Target, a secretion protein from Enterobacterales (possibly one domain of it): MQRSLYLTFAALTLTLLTGCQHTAKIPQPPVATQLDQLSALLAGTQFLREHCSRTDIPGQDKLQRTALETAEQRGWNTRVADYQQLPAQTETRFQALLQDNTPENEKCATLNRSTARFIAQASAR
Starting binder, a nanobody: QVQLVESGGALVQPGGSLRLSCAASGFTVSSQYMRWYRQAPGKEREWVAGMNGKNGKTSYEDSVKGRFTISRDDARNTVYLQMNSLKPEDTAVYYCNVSLSRDYWGQGTQVTVSS

Predicted complex (target, then binder):
């Protein structure tokens, strides 16, 4: 996740460095990688609500819309059929979080850090 | 052919109780993470309670803790939501949910808490 985020930001920085006359197409990761990143955010926030007492986290429908908005802001095409897999991949990741032997308080701390920006975006509407 | 059918919604007075049912077919509730959601008029659908099918562990949204209980009957392949001490803010359509190859939802059952 962190390496994919740097790659995305590097593409954006390159655009800023080249000025305003040339438009460069920002490289898009494969759809599978896109879904991996989005399902991690959705599963993580779901775990925070259900197992870390984060009652301030917006509802499921709003989180799903925010994930799709995030993808569209990155230039990803969320209308491809593969995106129908997002709920199933989210549940798979959620189940993996449940099965992970890391103590629950450590999972909560890590997920609070890794999802903070996404939660803030969802809360701002 | 996954199907979820909610029932048990009614008009009740504040302080009353209701038990909602979610009859499932096409999968086994004891193998899945089952969830209840609700949607009040003009609001987003919000999570209420969840149950891990494998170990029976339950979790609840803070505003319903101590009042609502999720349970199941494996012989009937049915999940329940027992709702006690009902308040006007519990008024909503209640949905049962499971995520398998995709999200599945029932049609919902209306709960109205009003004097």
């Amino acid at each position: 996740m962190q390496r994919s985020l740097y790659l995305t930001f590097a593409a954006l920085t390159l655009t800023l460095l080249t000025g305003c006359q040339h438009t460069a197409k920002i490289p898009q990761p494969p759809v599978a990688t896109q879904l991996d990143q989005l399902s991690a955010l959705l599963a993580g926030t779901q775990f925070l609500r259900e197992h870390c007492s984060r009652t301030d986290i917006p509802g499921q429908d709003k989180l799903q819309r925010t994930a799709l908005e995030t993808a569209e802001q990155r230039g990803w095409n969320t209308r491809v059929a593969d995106y129908q897999q997002l709920p199933a991949q989210t549940e798979t990741r959620f189940q993996a979080l449940l099965q992970d032997n890391t103590p629950e308080n450590e999972k909560c701390a890590t997920l609070n850090r890794s999802t903070a920006r996404f939660i803030a975006q969802a809360s701002a509407r | 052919q996954v199907q979820l059918v909610e029932s048990g919604g009614a008009l009740v007075q504040p302080g009353g109780s209701l038990r909602l049912s979610c009859a499932a077919s096409g999968f086994t509730v004891s193998s899945q993470y089952m969830r209840w959601y609700r949607q009040a008029p003009g609001k987003e659908r919000e999570w209420v309670a969840g149950m891990n099918g494998k170990n029976g562990k339950t979790s609840y949204e803070d505003s319903v803790k101590g009042r609502f209980t999720i349970s199941r009957d494996d012989a009937r392949n049915t999940v329940y939501l027992q709702m006690n001490s009902l308040k006007p803010e519990d008024t909503a359509v209640y949905y049962c949910n499971v995520s398998l190859s995709r999200d599945y939802w029932g049609q919902g059952t209306q709960v109205t808490v009003s004097s």

Residues are numbered sequentially along each chain, so binder numbers may differ from standard antibody schemes. The structures and the binding outcomes below all come from computation; none is a laboratory measurement.

The target site is mostly helical, with a short loop stretch between helices. One part, around Glu50, His51, Glu91, Phe94 and Leu98, mixes acidic groups with greasy ones. Another, from Gln60 to Arg65, carries charges of both signs. In the starting model, the binder's Arg35 (CDR1) forms salt bridges with target Glu50 and Glu91, and its neighbour Tyr33 hydrogen-bonds to Glu50 and His51 while resting on Phe94 and Leu98. From the framework, Arg45 pairs with Asp61, and Trp47 lies against Arg49 and Glu50. The starting binder is the first "current lead".

### Arg35 to Asn with Ser99 to Asn

Problem: Binder Arg35 forms salt bridges with target Glu50 and Glu91, and Ser99 in CDR3 rests against Glu91. Suppose both residues became Asn. What would happen to binding?

Solution: It would probably weaken, and by a large margin; the current lead stays. The model finds no reliable placement for either Asn. A likely factor is charge: Asn is neutral and cannot replace Arg35's salt bridges. The two mutations are not separated here.

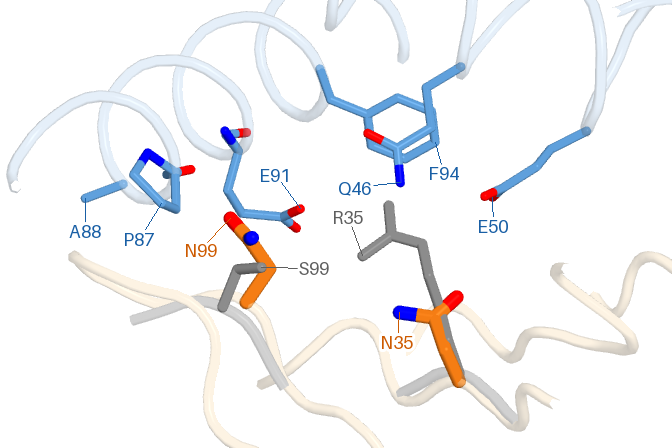
Arg35 to Asn and Ser99 to Asn laid onto the earlier pose, old side chains gray, new ones orange, and target residues including Glu50, Glu91 and Phe94 blue. These views use one predicted model apiece and draw its polar contacts as dashes; the description keeps to bonds found in a majority of the models.

### Arg35 to Tyr with Ser99 to Arg

Problem: The same two binder positions change, starting from the same contacts with target Glu50 and Glu91. This mutant puts an aromatic ring at 35 and a positive charge at 99. Is it expected to increase affinity for the target?

Solution: No; a large decrease is expected, and the lead is unchanged. Neither new side chain settles into a trustworthy position. Tyr35 has no positive charge to offer the two glutamates, which may matter, though Arg99 could also contribute to the loss.

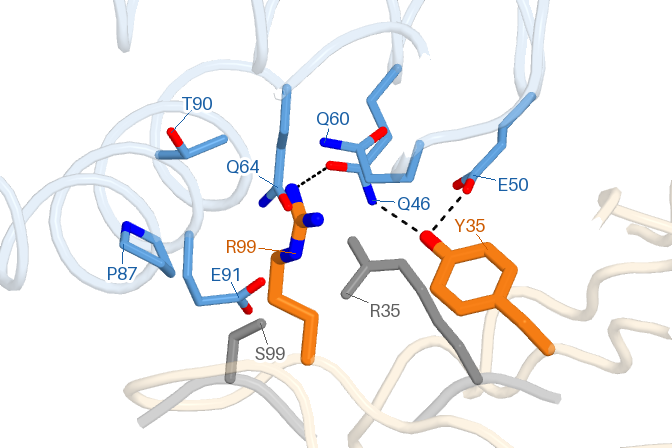
Arg35 to Tyr and Ser99 to Arg, with target residues including Glu50, Gln60, Gln64 and Glu91.

### Lys54 to Ser with Ser99 to Leu

Problem: Binder Lys54, in CDR2, makes only marginal contact with target Gln99, while Ser99 sits against Glu91. Would swapping the current lead for the Lys54 to Ser, Ser99 to Leu mutant improve our hit?

Solution: No, the prediction is a severe setback, and the lead is kept. The modelled pose is too uncertain to read contacts from. Leu is bulkier than Ser and cannot hydrogen-bond through its side chain, so it may suit the spot beside charged Glu91 poorly.

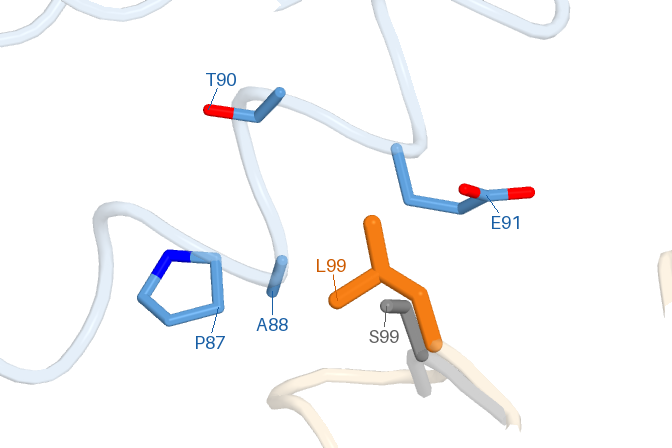
Ser99 to Leu laid onto the earlier pose, with target Pro87, Ala88, Thr90 and Glu91.

### Asp103 to Arg

Problem: Binder Asp103, in CDR3, just grazes target Gln64 and Pro87. This single mutation reverses its charge and lengthens the side chain. Is the mutant worth pursuing for binding?

Solution: No, it is predicted to bind worse, so the lead remains the starting design. Arg103 has no dependable position in the model, and the contacts do not explain the loss.

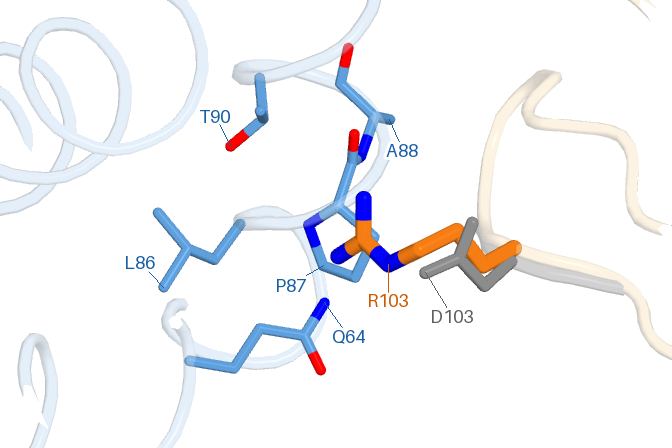
Asp103 to Arg laid onto the earlier pose, with target Gln64, Leu86, Pro87, Ala88 and Thr90.

### Ser59 to Asn

Problem: Binder Ser59, at the end of CDR2, has only slight contact with target Glu50. Asn is larger and carries an amide. Following this mutation, how does the binder compare with the current lead?

Solution: It is predicted to bind better and becomes the new lead. Asn59 now packs against Glu50 and His51 and hydrogen-bonds to His51, while Tyr37 gives up its packing on Gln60. The longer, polar side chain probably reaches a partner that Ser could not.

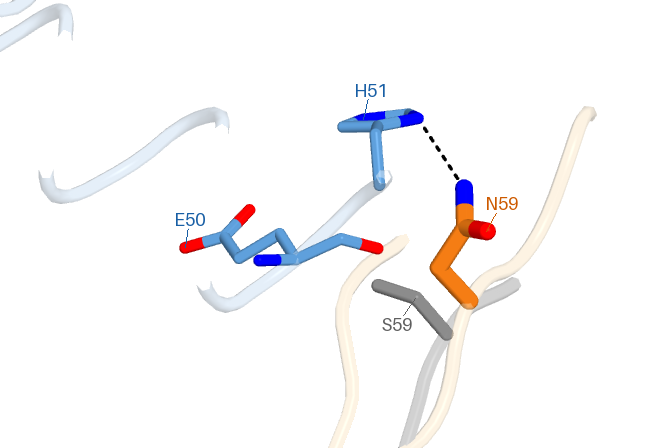
Ser59 to Asn beside target Glu50 and His51.

### Tyr33 to Phe with Lys54 to Leu

Problem: In the Asn59 lead, binder Tyr33 hydrogen-bonds to target Glu50 and packs on Phe94 and Leu98. Lys54 has little contact, only brushing Gln99. Suppose Tyr33 became Phe and Lys54 became Leu. What would happen to binding?

Solution: It would likely weaken greatly, and the Asn59 design stays in front. Phe keeps the ring but lacks the hydroxyl. With no confident placement for either new residue, and two mutations together, the cause stays open.

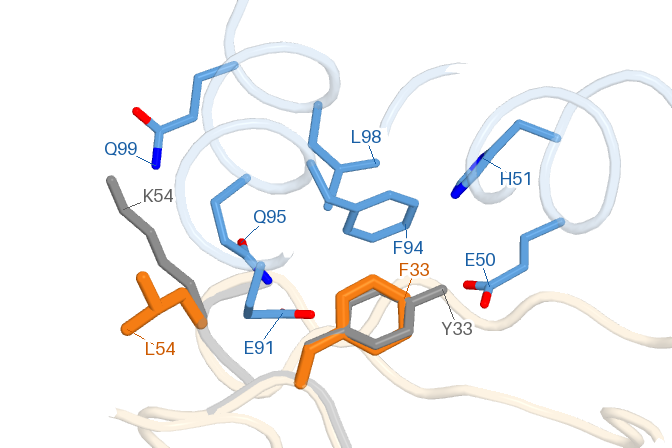
Tyr33 to Phe and Lys54 to Leu laid onto the earlier pose, with target residues including Glu50, His51, Phe94 and Leu98.

### Tyr33 to Phe with Arg102 to Glu

Problem: Tyr33 has the same contacts with target Glu50, Phe94 and Leu98. Arg102, in CDR3, lightly touches Ala88, and its mutation to Glu reverses the charge. Is this mutant expected to increase affinity?

Solution: No; a large decrease is expected, and the lead does not change. The prediction gives no firm picture of either replacement. Phe33 and Glu102 arrive together, so the loss cannot be assigned to one of them.

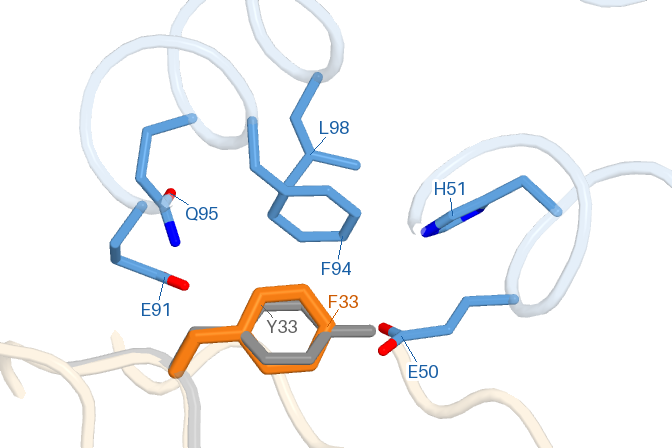
Tyr33 to Phe laid onto the earlier pose, with target Glu50, His51, Glu91, Phe94, Gln95 and Leu98.

### Asp103 to Arg in the Asn59 lead

Problem: Asp103 now packs on target Pro87. The mutation to Arg, already seen in the starting design, is placed in the Asn59 background. Would swapping the current lead for this mutant improve our hit?

Solution: No, a large setback is predicted, and the lead holds. As before, Arg103 finds no well-defined position. The contacts offer no explanation, but Asn59 evidently does not make this single mutation favorable.

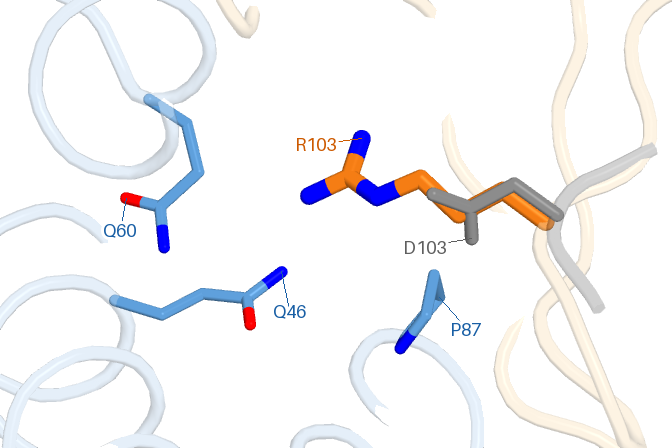
Asp103 to Arg laid onto the Asn59 design's pose, with target Gln46, Gln60 and Pro87.

### Tyr33 to Phe with Ser101 to Gly

Problem: Binder Tyr33 hydrogen-bonds to target Glu50 and lies on Phe94 and Leu98. Ser101, in CDR3, makes faint contact with Gln84 and Ala88, and Gly would remove its side chain. Is this mutant worth pursuing for binding?

Solution: No, it is predicted to bind much worse, so the lead stands. Its interface cannot be modelled with confidence. Gly may loosen the CDR3 loop, but the shared change at 33 prevents a clear verdict on either mutation.

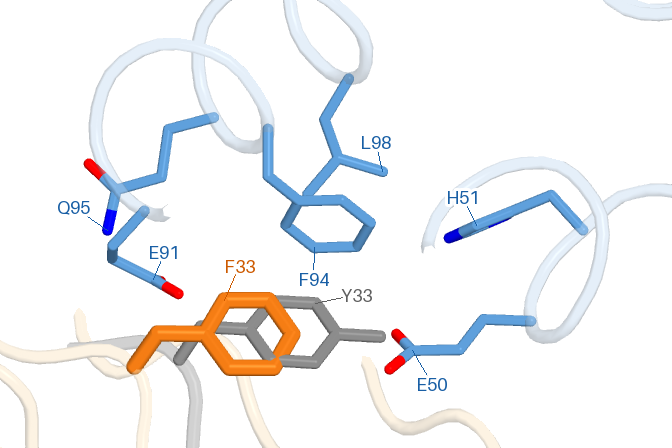
Tyr33 to Phe, with target Glu50, His51, Glu91, Phe94, Gln95 and Leu98.

### Ser99 to Gly with Asp103 to Ile

Problem: In CDR3, binder Ser99 packs on target Glu91 and Asp103 packs on Pro87. This mutant trims the first and makes the second greasy. Following both mutations, how does the binder compare with the current lead?

Solution: It is predicted to bind worse, and the lead is retained. No reliable contacts emerge at either position. Gly has no side chain to rest on Glu91, which may cost something, but Ile103 could be equally involved.

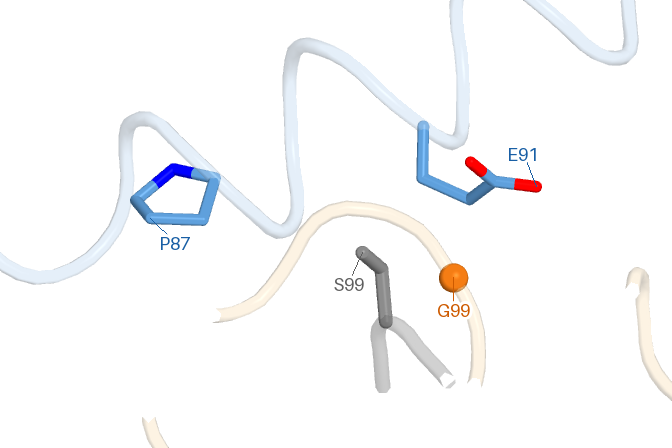
Ser99 to Gly laid onto the earlier pose, with target Pro87 and Glu91.

### Ser99 to Asp

Problem: Binder Ser99 rests against target Glu91. Suppose it alone became Asp, a side chain of modest size with a negative charge. What would happen to binding?

Solution: It would probably weaken sharply, leaving the lead in place. The model cannot settle where Asp99 goes. Here one mutation accounts for the whole change, and a likely reason is repulsion between like charges, since Asp would sit near Glu91.

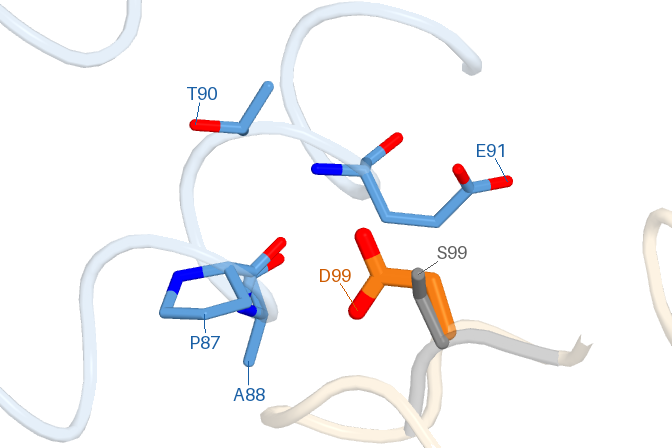
Ser99 to Asp laid onto the earlier pose, with target Pro87, Ala88, Thr90 and Glu91.

### Ser99 to Thr with Asp103 to Arg

Problem: Ser99 packs on target Glu91, and Asp103 packs on Pro87. Thr adds one methyl group to Ser while keeping the hydroxyl; Arg reverses the charge at 103. Is this mutant expected to increase affinity?

Solution: Yes, a large increase is expected, and this mutant becomes the current lead. Thr99 packs on both Pro87 and Glu91. Arg103 forms a salt bridge with Asp61, hydrogen-bonds to Gln64 and keeps its packing on Pro87. Opposite charges plausibly help at 103, yet Arg103 alone is predicted to fail in two earlier backgrounds. The benefit therefore belongs to the pair, and Thr99 alone is untested.

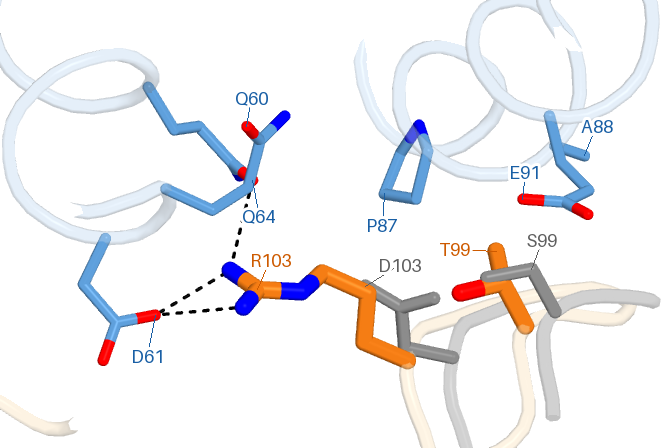
Ser99 to Thr and Asp103 to Arg, with target residues including Asp61, Gln64, Pro87 and Glu91.

### Asn52 to Met with Leu100 to Phe

Problem: Binder Asn52, in CDR2, barely reaches target Leu98, and Leu100, in CDR3, barely reaches Ala88. Both mutations bring larger, greasy side chains. Would swapping the current lead for this mutant improve our hit?

Solution: No, a setback is predicted, so the Asn59, Thr99, Arg103 design stays. Met52 packs on Gln95 and Gln99, and Phe100 gains a backbone-to-backbone hydrogen bond with Ala88. But the whole pose shifts: Arg35 loses its salt bridge with Glu50, and Tyr33 loses its hydrogen bond there. Those polar losses probably outweigh the new packing.

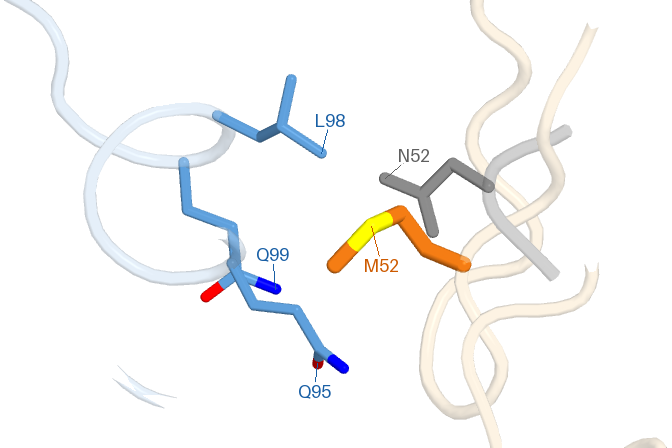
Asn52 to Met, with target Gln95, Leu98 and Gln99.

### Arg35 to Tyr with Leu100 to Asp

Problem: Binder Arg35 packs on target Glu50 and forms salt bridges with Glu50 and Glu91, while Leu100 has slight contact with Ala88. Is the mutant with Tyr35 and Asp100 worth pursuing for binding?

Solution: No, it is predicted to bind far worse, and the lead is unchanged. Tyr35 does find neighbours, packing on Glu50, His51 and Phe94 and hydrogen-bonding to His51, and the backbone of Asp100 hydrogen-bonds to Gln95. The pose shifts, however, and Glu44 loses its salt bridge with Arg65. The missing positive charge at 35 is a likely contributor.

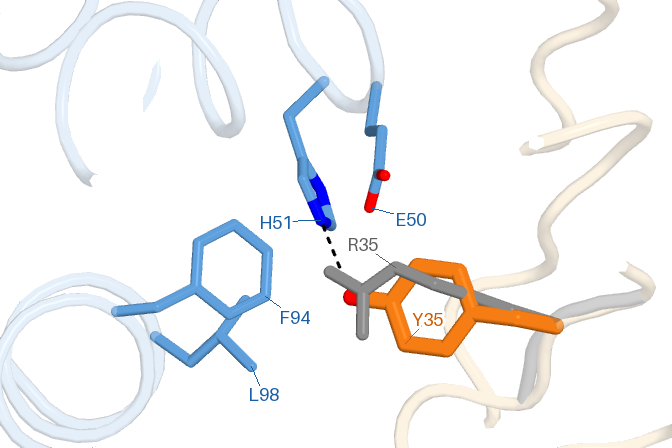
Arg35 to Tyr, the old binder laid onto the new pose, with target Glu50, His51, Phe94 and Leu98.

### Asn59 to Asp

Problem: Binder Asn59 hydrogen-bonds to target His51. Asp is almost the same size but negatively charged. Following this single mutation, how does the binder compare with the current lead?

Solution: It is predicted to bind much worse, so Asn59 is kept. No dependable pose emerges. As the size hardly changes, charge is the natural suspect: Asp would bring a negative group close to Glu50.

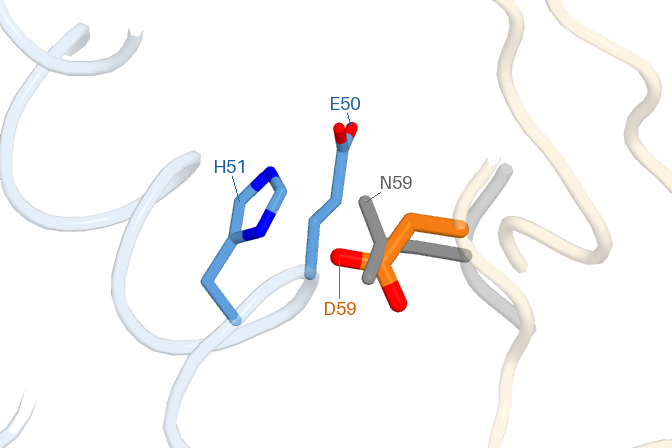
Asn59 to Asp beside target Glu50 and His51.

### Tyr33 to Ala with Asn59 to Asp

Problem: Tyr33 hydrogen-bonds to target Glu50 and packs on Phe94 and Leu98; Asn59 hydrogen-bonds to His51. Suppose they became Ala and Asp. What would happen to binding?

Solution: It would likely weaken greatly, and the lead remains. The model has no confidence in either new contact. Asp59 is already predicted to be harmful by itself, so this mutant says little about Ala33, although Ala is too small to fill Tyr's space.

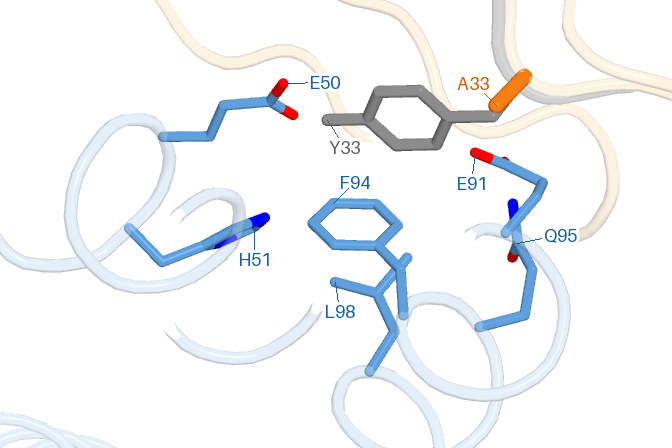
Tyr33 to Ala laid onto the earlier pose, with target residues including Glu50, Phe94 and Leu98.

### Arg35 to Phe

Problem: Binder Arg35 packs on target Glu50 and pairs with both Glu50 and Glu91. The mutation to Phe swaps a charged chain for a greasy ring. Is it expected to increase affinity?

Solution: No; a large decrease is expected, and Arg35 stays in the lead. Phe35 has no clear resting place in the model. This time position 35 changes alone, which supports the inference that its positive charge matters beside two glutamates.

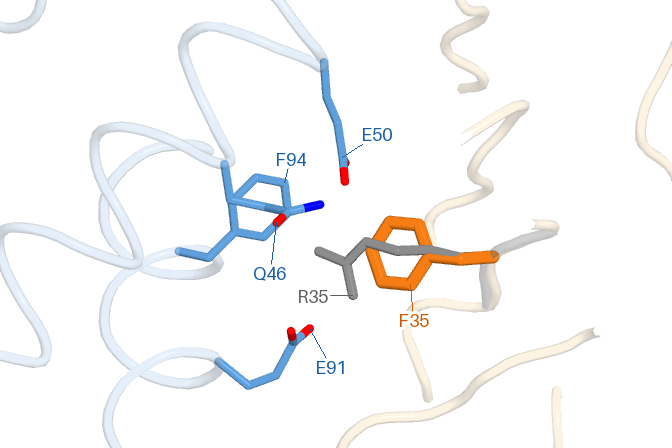
Arg35 to Phe laid onto the earlier pose, with target Gln46, Glu50, Glu91 and Phe94.

### Tyr33 to Met with Lys54 to Gly

Problem: Tyr33 hydrogen-bonds to target Glu50 and packs on Phe94 and Leu98. Lys54 has no lasting contact with the target. Would swapping the current lead for the Met33, Gly54 mutant improve our hit?

Solution: Yes, an improvement is predicted, and this mutant becomes the current lead. Met33 still packs on Phe94 but gives up the Glu50 hydrogen bond and the Leu98 contact. Gly54 touches nothing steadily, while nearby Asn52 gains a hydrogen bond to Gln95. Flexible, greasy Met suits Phe94, but the contacts do not show which mutation brings the gain.

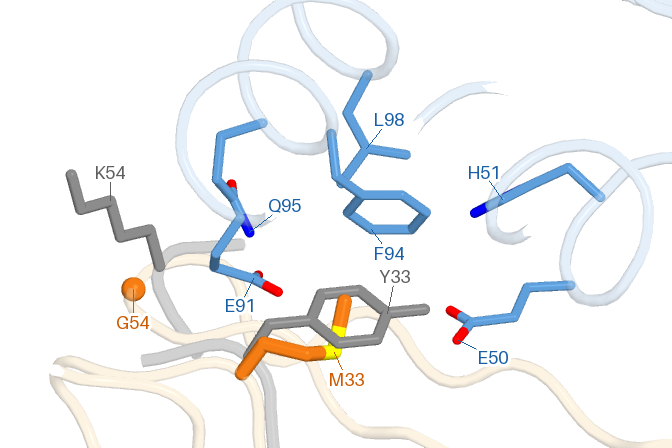
Tyr33 to Met and Lys54 to Gly, with target residues including Glu50, Phe94, Gln95 and Leu98.

### Asn52 to His

Problem: Binder Asn52 now hydrogen-bonds to target Gln95. His is larger and has an aromatic ring. Is this mutant worth pursuing for binding?

Solution: No, it is predicted to bind worse, and the Met33, Gly54 design remains the lead. His52 packs on Leu98 but loses the hydrogen bond to Gln95. Asn59 also loses its bond to His51, and Glu44 ends up near like-charged Asp61. Lost polar contacts probably outweigh the new packing.

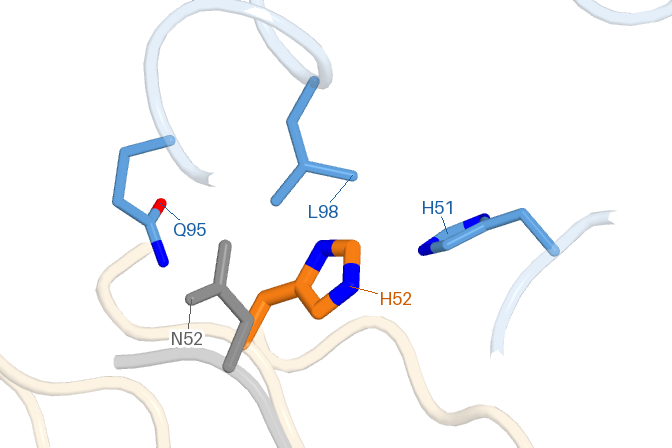
Asn52 to His, with target His51, Gln95 and Leu98.

### The final design

The best design overall differs from the start by five mutations: Tyr33 to Met, Lys54 to Gly, Ser59 to Asn, Ser99 to Thr and Asp103 to Arg. Its predicted binding is far better than the starting binder's, and its modelled interface is confident.

Final binder: QVQLVESGGALVQPGGSLRLSCAASGFTVSSQMMRWYRQAPGKEREWVAGMNGGNGKTNYEDSVKGRFTISRDDARNTVYLQMNSLKPEDTAVYYCNVTLSRRYWGQGTQVTVSS

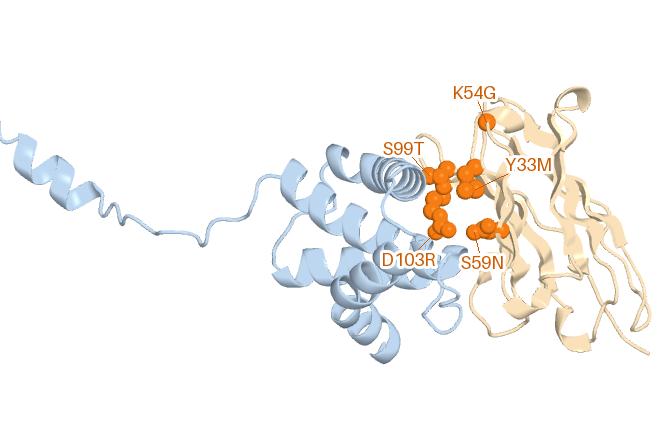
The whole final complex, target pale blue and binder pale orange, with the side chains that differ from the start shown as orange spheres.

### What this target wants from a binder

The predictions favor a positive charge at binder position 35, facing target Glu50 and Glu91. Asn, Tyr and Phe all fare much worse there, and Phe does so as a lone mutation. Position 59 favors a neutral polar side chain long enough to reach His51: Asn beats Ser, and Asp loses heavily.

In CDR3, Thr99 and Arg103 are best treated as a pair. Together they engage Pro87, Glu91, Asp61 and Gln64, whereas Arg103 without Thr99 is unfavorable. A negative charge at 99 is best avoided; Asn, Arg, Leu and Gly also appear only in losing mutants, but always with a partner mutation.

At 33, Met over Phe94 is the favored choice when combined with Gly54. Phe and Ala lose in other combinations, so their own effects remain uncertain. At 52, Asn is worth keeping for its bond to Gln95, since His alone is predicted to weaken binding.

The framework contributes too: Arg45 pairs with Asp61, and Trp47 packs on Arg49 and Glu50. Neither is varied here, so keeping them is simply the cautious choice. Overall, the predictions favor matching the target's acidic groups with well-placed positive charge, and not trading polar contacts for extra greasy bulk.